# Shaping a minibinder against the RNA-binding protein KhpA

The target was KhpA from Actinomycetota: MSEEDLASEDSANQQDPAGSGARPVQATAVLEHIARSLVETPDSVRVEVVDGPSHPRLNLYVAQGDMGRIIGKRGRMASAIRIVTRAAAARDGVEIDVEFVD

The starting binder was a helical design of 92 residues: SEEELEELLEEFAEIKEDDPDNPKEAVVVLAKIIVALFEFLIEDAEEEDEEDKKEIKKVRKKLEKIKKESDPEEKQKLFRKYTNDFIKFANN

The predicted pose of the binder on its target:
Amino acid sequence: MSEEDLASEDSANQQDPAGSGARPVQATAVLEHIARSLVETPDSVRVEVVDGPSHPRLNLYVAQGDMGRIIGKRGRMASAIRIVTRAAAARDGVEIDVEFVD
Amino acid sequence: SEEELEELLEEFAEIKEDDPDNPKEAVVVLAKIIVALFEFLIEDAEEEDEEDKKEIKKVRKKLEKIKKESDPEEKQKLFRKYTNDFIKFANN
């Protein structure tokens, strides 16, 4: 949709640098803590915030072999993680996507 | 409940990041957030009409044991003890 007020959002660098462009700070912290609790190599857990077309995306990186713990069969664990992480993002005032980067 | 999750996330937001002088508060809130995670995992399995209701009861008992523990160090020990059981449950 090209109706996202891109011109207003292009001034968003003026709107966002001070923080009115909501940042998923708590969502990032929550996702990171959850992942570190579930994996075998907590020190390899990283969360990267990437701007997306509509809202930010949290990219979760884990050590090789740990992604199965994060996703689970049929994505059950991933679904639970998304629910909790999005609840934290709502408190940040931002809508987010979570991507489990393999 | 989801109301409990919102309260936990508000409490988590109030914790000073990287505060080594208050590790028990962070551990308690993180443990409760993980409890909420495991509750959603179990609820999802119950809604999917899982044929292995015996396994669901086993993991729910473990979750309740963690929830009832008030000592942060013991709660953390229980999480460590049972986390692999929840992961195995999620992978079934």

The site lay mainly on the target's helices, where Val30, Ile34, Leu38, Met77, Ala80, Ile81, Val84 and Ala87 formed a hydrophobic surface bordered by the basic Arg69, Lys73, Arg76 and Arg91. The binder met it with its first, second and fourth helices. Each variant was made from the working design, the best one so far, and compared with it. All structures and binding outcomes were estimated by computation, and none was measured.

## The second and fourth helices

When Phe38Leu was introduced into the binder, predicted binding improved. Phe38, on the second helix, had rested against the target's Leu38, whereas the smaller leucine made no lasting target contact. Nearby, binder Ile33 reached target Val30, and binder Ile34 left target Ser37. Removing the bulky ring may have let the helix settle more comfortably. The change was carried forward.

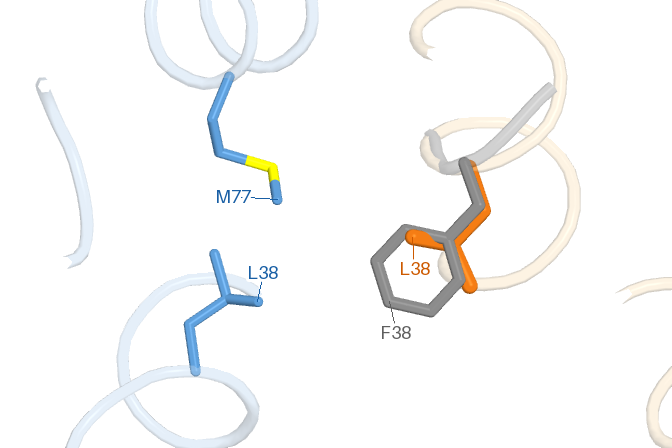
Phe38Leu beside target Leu38 and Met77, with the old side chain in gray, the new one in orange and target residues in blue. These views use one predicted model apiece and draw its polar contacts as dashes; the discussion ignores those that don't recur across predictions.

For Ile33Met+Asn91Tyr, predicted affinity fell far below that of the working design. Binder Ile33 had touched target Val30, and Asn91, at the end of the fourth helix, had lain against Gly72 in a target loop. The variant could not be placed reliably on the target. A tyrosine may have been too large beside that loop, although the methionine could also have been responsible.

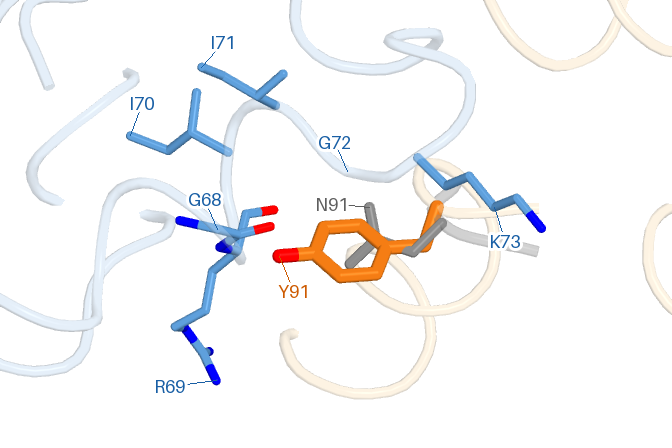
Asn91Tyr, superimposed on the working design's pose, with target residues Gly68 through Lys73.

The Ala90Ile variant was expected to bind less avidly than the working design. Both side chains met target Met77 from the fourth helix. Binder Leu9 and Leu41 gained contacts, but Leu5, Ile33 and Leu37 parted from target Ala87, Val30 and Ile81, respectively. The branched side chain had perhaps shifted the way the whole binder sat.

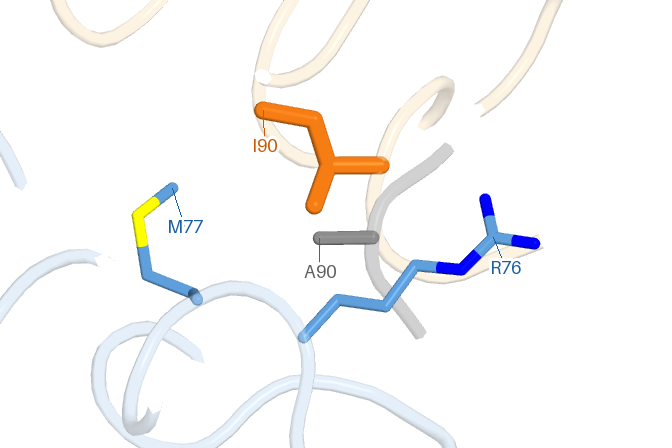
Ala90Ile with target Arg76 and Met77.

The modelled effect of Leu41Gln+Asp44Glu on target engagement was a large reduction. On the second helix, Leu41 had covered target Arg76 and Met77, while Asp44 formed a salt bridge with the same arginine. No dependable bound structure emerged. Glutamine put a polar amide at a packing position and glutamate extended the reach of the charge, so either could have upset the arrangement.

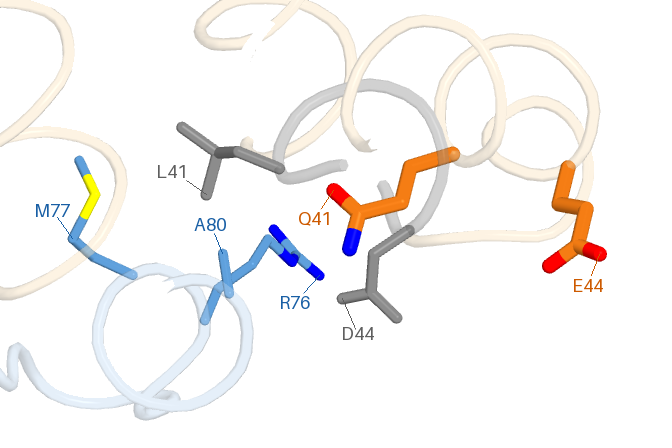
Leu41Gln+Asp44Glu, laid onto the working design's pose, with target Arg76, Met77 and Ala80.

## The first helix and the central packing

Given Leu5Met, the model expected diminished binding. Leu5, on the first helix, had spanned target Val84 and Ala87, but methionine kept only Val84. Binder Ile33 and Phe40 also lost their contacts with target Val30 and Val84. A new hydrogen bond from binder Arg80 to the backbone of target Val39 apparently did not repay the lost packing.

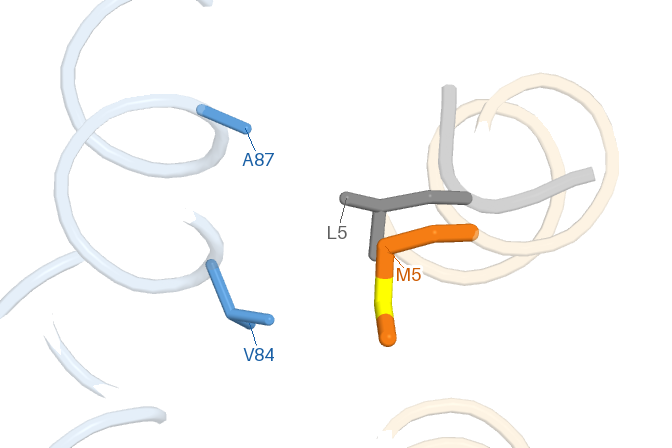
Leu5Met with target Val84 and Ala87.

With Leu9Val+Leu41Val in the binder, computed binding weakened. Position 9 kept target Ala88 but exchanged Ala87 for Val30, and Val41 retained Arg76 and Met77. Binder Ala13 came to rest on target Gln26, while binder Thr83 left target Leu38. Shorter side chains may have filled the interface less well, but their effects could not be separated.

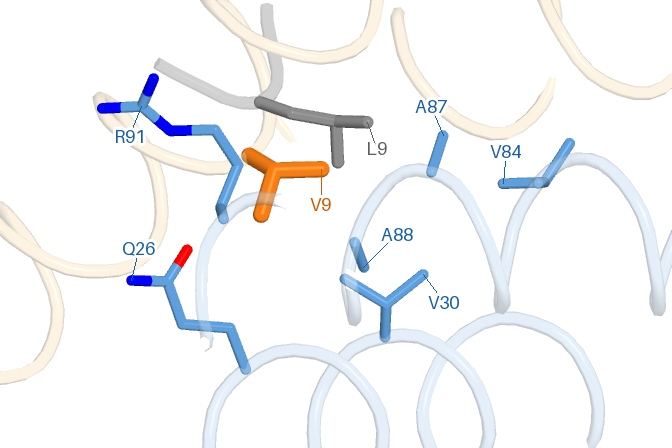
Leu9Val among target residues including Val30, Ala87 and Ala88.

For Phe86Met, the affinity prediction was a steep decline. Phe86, on the fourth helix, had only grazed target Met77, yet the variant had no credible docked position. So slight a contact did not explain the result; the ring may instead have supported the binder's own fold.

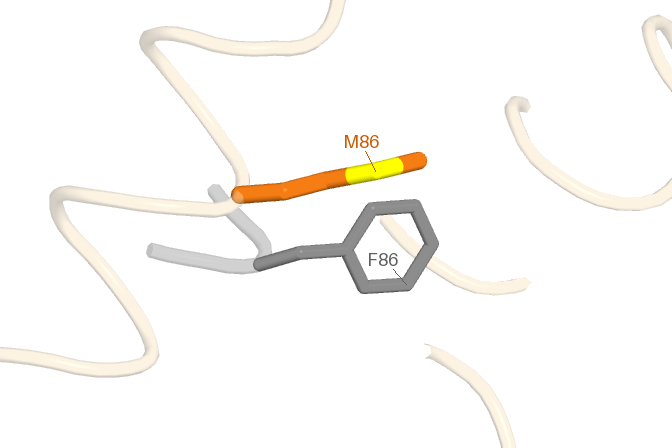
Phe86Met, with no target residue near enough to be drawn.

The Leu41Ala+Arg80Leu variant was predicted to bind far less avidly, and its placement was uncertain. Alanine removed most of the side chain that had lain on target Arg76 and Met77, a plausible cause. Binder Arg80 had no persistent target partner, but replacing its charge with a hydrophobic group could have contributed.

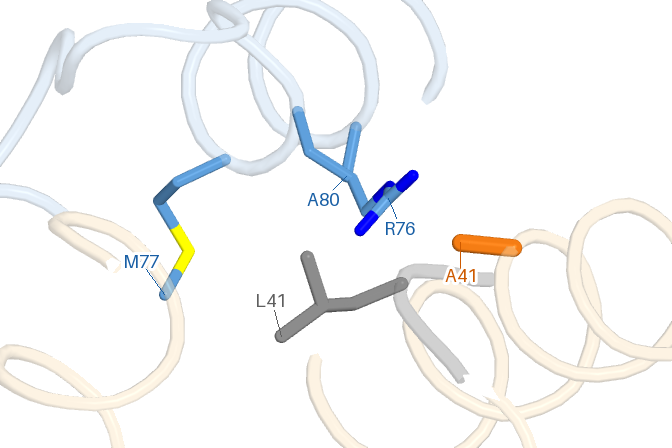
Leu41Ala, overlaid on the working design's pose, with target Arg76, Met77 and Ala80.

The effect of Ile34Leu+Phe79Lys was sharply reduced engagement in the model, with no trustworthy complex. Binder Ile34 had nestled against target His33 and Ile34, and binder Phe79 against target Ser37. One change moved a side-chain branch point and the other replaced an aromatic ring with a flexible cation. Either might have disturbed the packing.

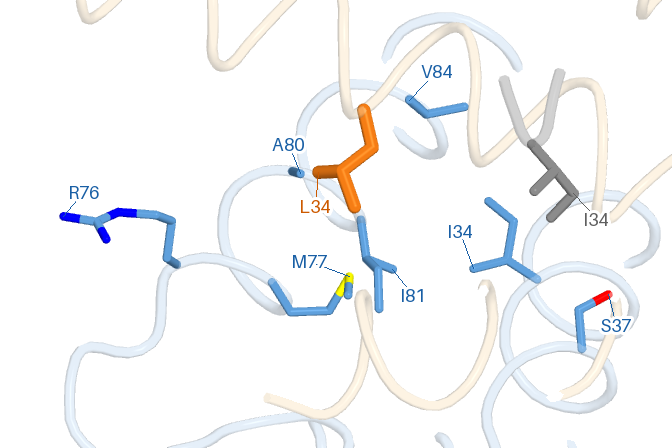
Binder Ile34Leu, set on the working design's pose, with target residues including Ile34, Ser37 and Met77.

Given Leu41Val+Ala90Ile, much poorer binding was expected. Both positions still touched target Met77, and Val41 kept Arg76. Binder Ile34 regained target Ser37, but binder Leu5, Ile33 and Phe40 lost target Ala87, Val30 and Val84. Because the decline exceeded that of Ala90Ile alone, valine seemed to add a cost in this setting.

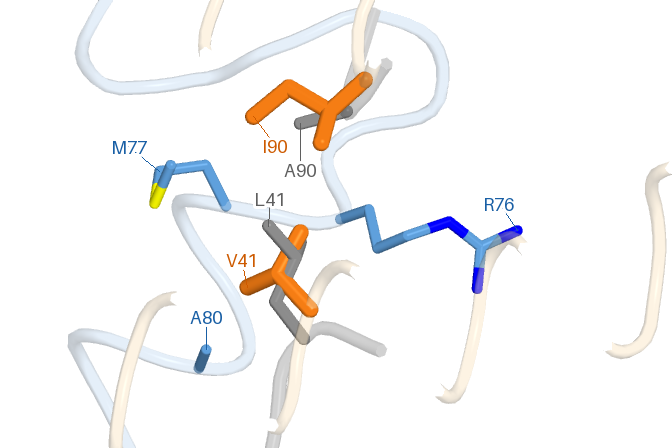
Leu41Val+Ala90Ile with target Arg76, Met77 and Ala80.

When Leu9Ile was introduced alone, predicted binding weakened. Isoleucine preserved the contacts with target Ala87 and Ala88 and added Arg91, so lost contacts were no explanation. Branching close to the backbone, which isoleucine shares with valine, generally suits a helix less well than leucine's shape does, and may have mattered here.

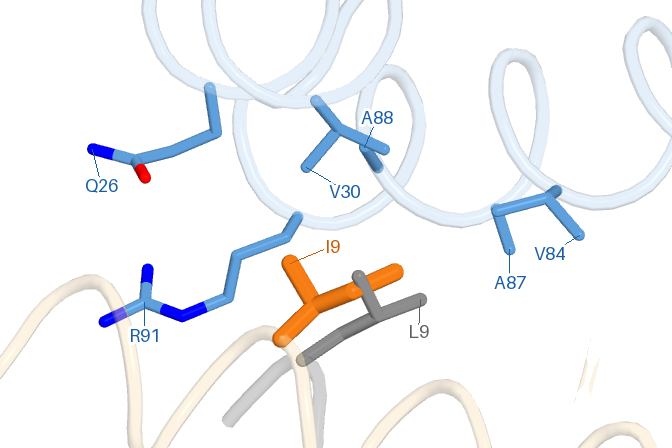
Leu9Ile with target residues including Ala87, Ala88 and Arg91.

For Leu37Ala+Ala90Gly, estimated affinity dropped steeply. Binder Leu37 had sat centrally among target Ile34, Ala80, Ile81 and Val84, of which alanine reached only Ala80. Gly90 gave up target Met77 and merely brushed Arg74 and Arg76. Binder Ile33 and Phe40 lost packing too, although Thr83 gained a hydrogen bond to the backbone of target Ser37. Both truncations probably left hydrophobic surface poorly covered.

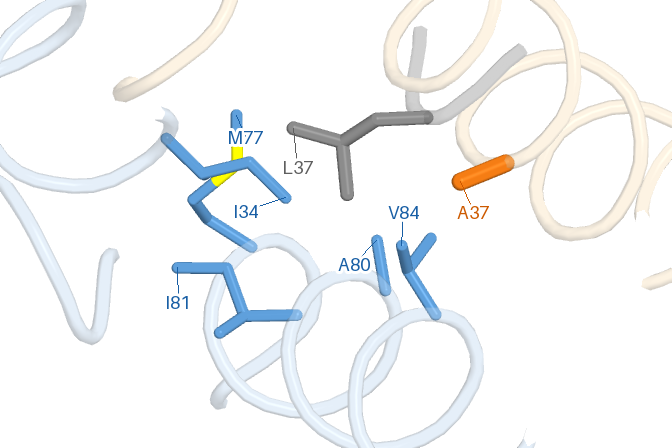
Leu37Ala with target Ile34, Met77, Ala80, Ile81 and Val84.

## The edge around target Gln26 and His33

The Phe12Tyr+Leu30Gln variant was expected to bind about as well as the working design. On the first helix, Tyr12 kept target Val30 and traded Ala29 for Gln26. On the second, Gln30 stayed against target His33 and added a backbone hydrogen bond to it. Binder Ile33 gained target Ile34 as binder Leu37 lost target Val84. This edge appeared to tolerate polar groups, but the pair was not retained.

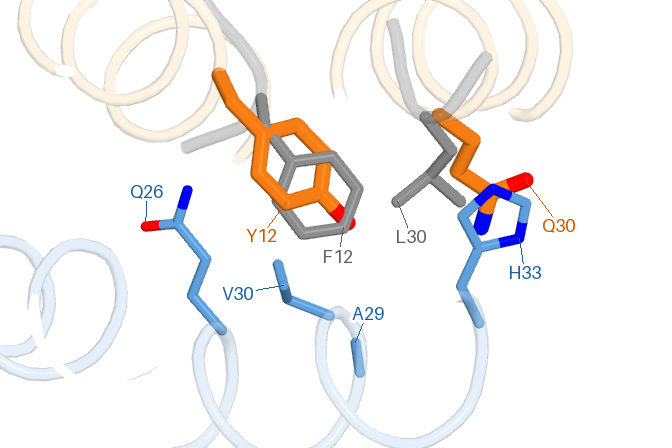
Phe12Tyr+Leu30Gln with target Gln26, Ala29, Val30 and His33.

The computed effect of Ala13Ile was a large loss of engagement. Binder Ala13 had made a backbone hydrogen bond to target Gln26; isoleucine packed against that residue instead, and binder Glu17 hydrogen-bonded to it. Along the same helix, Leu9 moved from target Ala88 to Val30 and Val84, while Leu5 lost Ala87 and Phe12 lost Ala29. The added bulk seemed to have displaced the first helix.

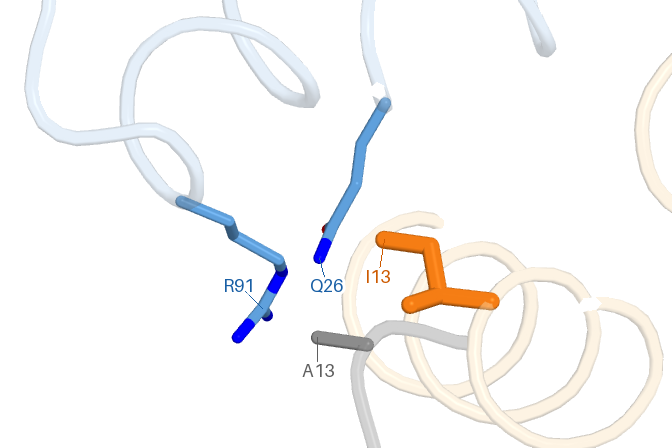
Ala13Ile with target Gln26 and Arg91.

## The basic loop and the flanking helices

Given Leu41Val+Glu48Asp, the model expected improved binding. Val41 preserved the packing on target Arg76 and Met77. In the binder loop after the second helix, Glu48 had paired with Arg76 alone, whereas the shorter Asp48 formed salt bridges with both Arg74 and Arg76. Binder Leu37 also gained target Met77, and binder Thr83 left target Leu38.

The extra charge pairing was an attractive explanation, especially as Val41 had appeared in two poorer variants, but Asp48 was never tested alone. Both changes entered the working design.

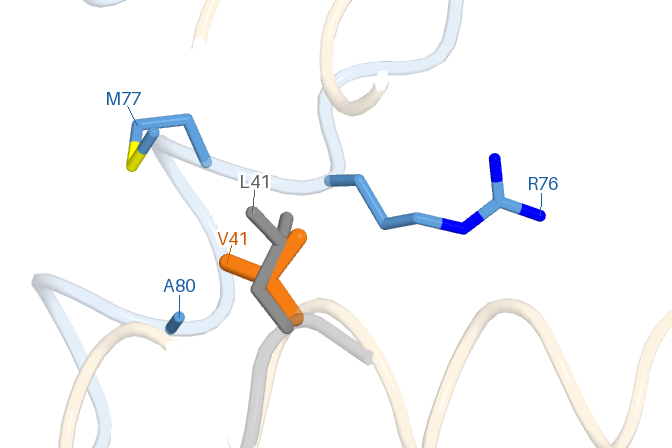
Leu41Val with target Arg76, Met77 and Ala80.

When Leu9Ile+Phe79Lys was introduced into this design, predicted binding weakened greatly. Binder Leu9 had contacted target Ala87 and Ala88, and Phe79 had contacted Ser37, but the variant found no reliable orientation. Both variants containing Lys79 ended this way, whereas Ile9 alone had still docked. That cast suspicion on the lysine without isolating it.

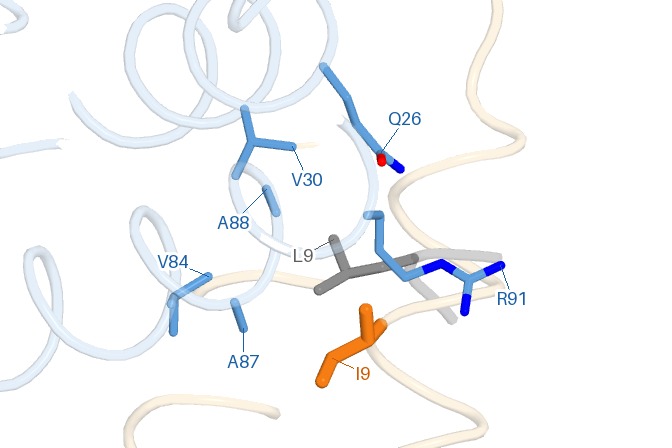
Leu9Ile, superimposed on the working design's pose, near target Val30, Ala87, Ala88 and Arg91.

For Lys75Ala, modelled affinity declined. Neither side chain at this fourth-helix position held a steady contact with the target, so the effect was presumably indirect. Binder Glu51, Ala90 and Asn92 gained polar interactions with target Lys73. Meanwhile, binder Asn84 and Asn91 lost hydrogen bonds to target Arg69 and the Gly68 backbone, and Ala90 left target Met77, apparently an unfavorable exchange.

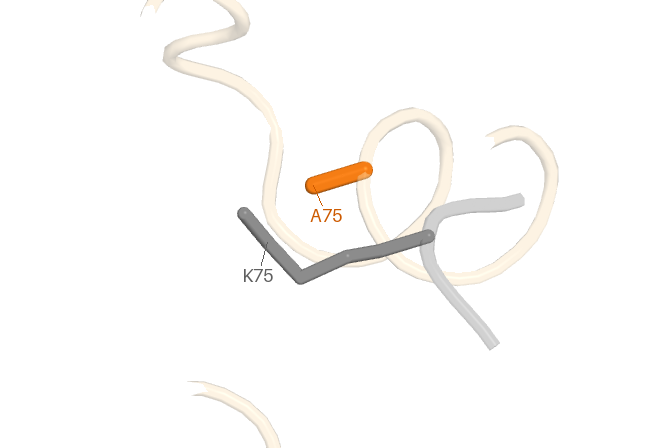
Lys75Ala, with no target residue within drawing distance.

The Leu9Ile+Ala90Ile variant was predicted to bind far less avidly than the working design. Ile9 kept target Ala88 and exchanged Ala87 for Val30 and Arg91. Ile90 kept target Met77 and added a hydrogen bond between its backbone and that of Lys73. Binder Phe12, Ala13 and Ile33 gained packing, but Ile34, Phe79 and Asn84 lost target His33, Ser37 and Arg69. Each change had been unfavorable alone in the previous working design, and their costs may have accumulated.

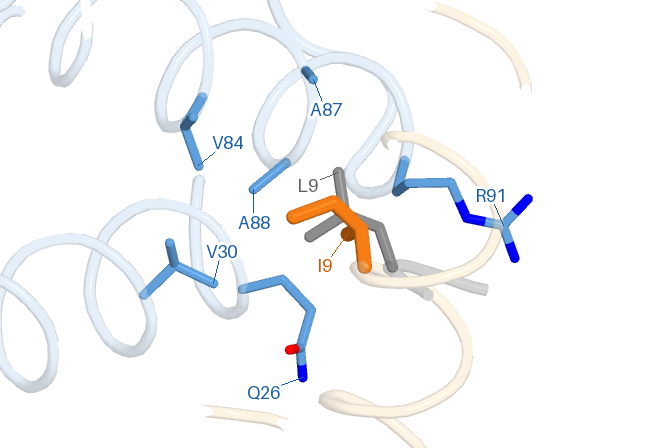
Leu9Ile with target Gln26, Val30, Val84, Ala87, Ala88 and Arg91.

## The interface as a whole

The best design carried Phe38Leu+Leu41Val+Glu48Asp. It had a confidently modelled interface and was predicted to bind far better than the starting binder.

Its sequence was: SEEELEELLEEFAEIKEDDPDNPKEAVVVLAKIIVALLEFVIEDAEEDDEEDKKEIKKVRKKLEKIKKESDPEEKQKLFRKYTNDFIKFANN

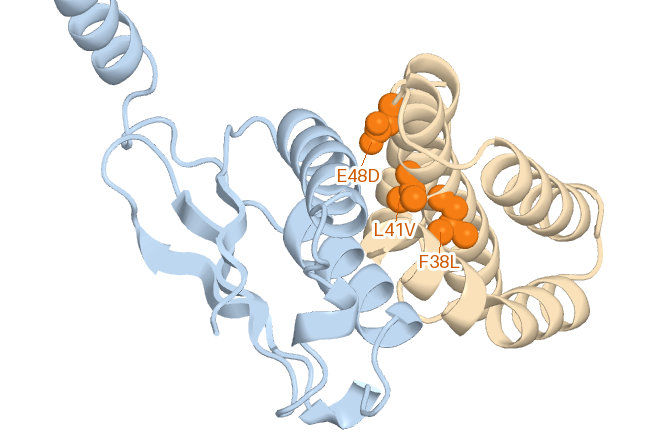
The final complex, with the target in pale blue, the binder in pale orange and the side chains that differ from the start as orange spheres.

The predictions favored a closely fitted hydrophobic center. Binder Leu37 lay among target Ile34, Met77, Ala80, Ile81 and Val84, supported by binder Ile33, Ile34, Phe40 and Val41. Leucine was preferred at binder positions 5 and 9, opposite target Ala87, and over phenylalanine at 38. Alanine suited positions 13 and 90, and every variant that gave up the aromatic ring at 79 or 86 fared badly.

At the rim, the predictions favored acidic side chains facing the target's arginines. Binder Asp44 paired with Arg76, and Asp48 and Glu51 with both Arg74 and Arg76, the gain from Asp48 having been seen only together with Val41. Binder Asn84 and Asn91 supplied hydrogen bonds to target Arg69 and the nearby backbone.

The predictions disfavored added bulk at binder positions 13 and 90, branching near the backbone at 9, and loss of Lys75. They also disfavored the combinations that cut 37 or 41 down to alanine or made 41 polar. A new contact alone was no assurance of better predicted binding, particularly when established packing was lost elsewhere.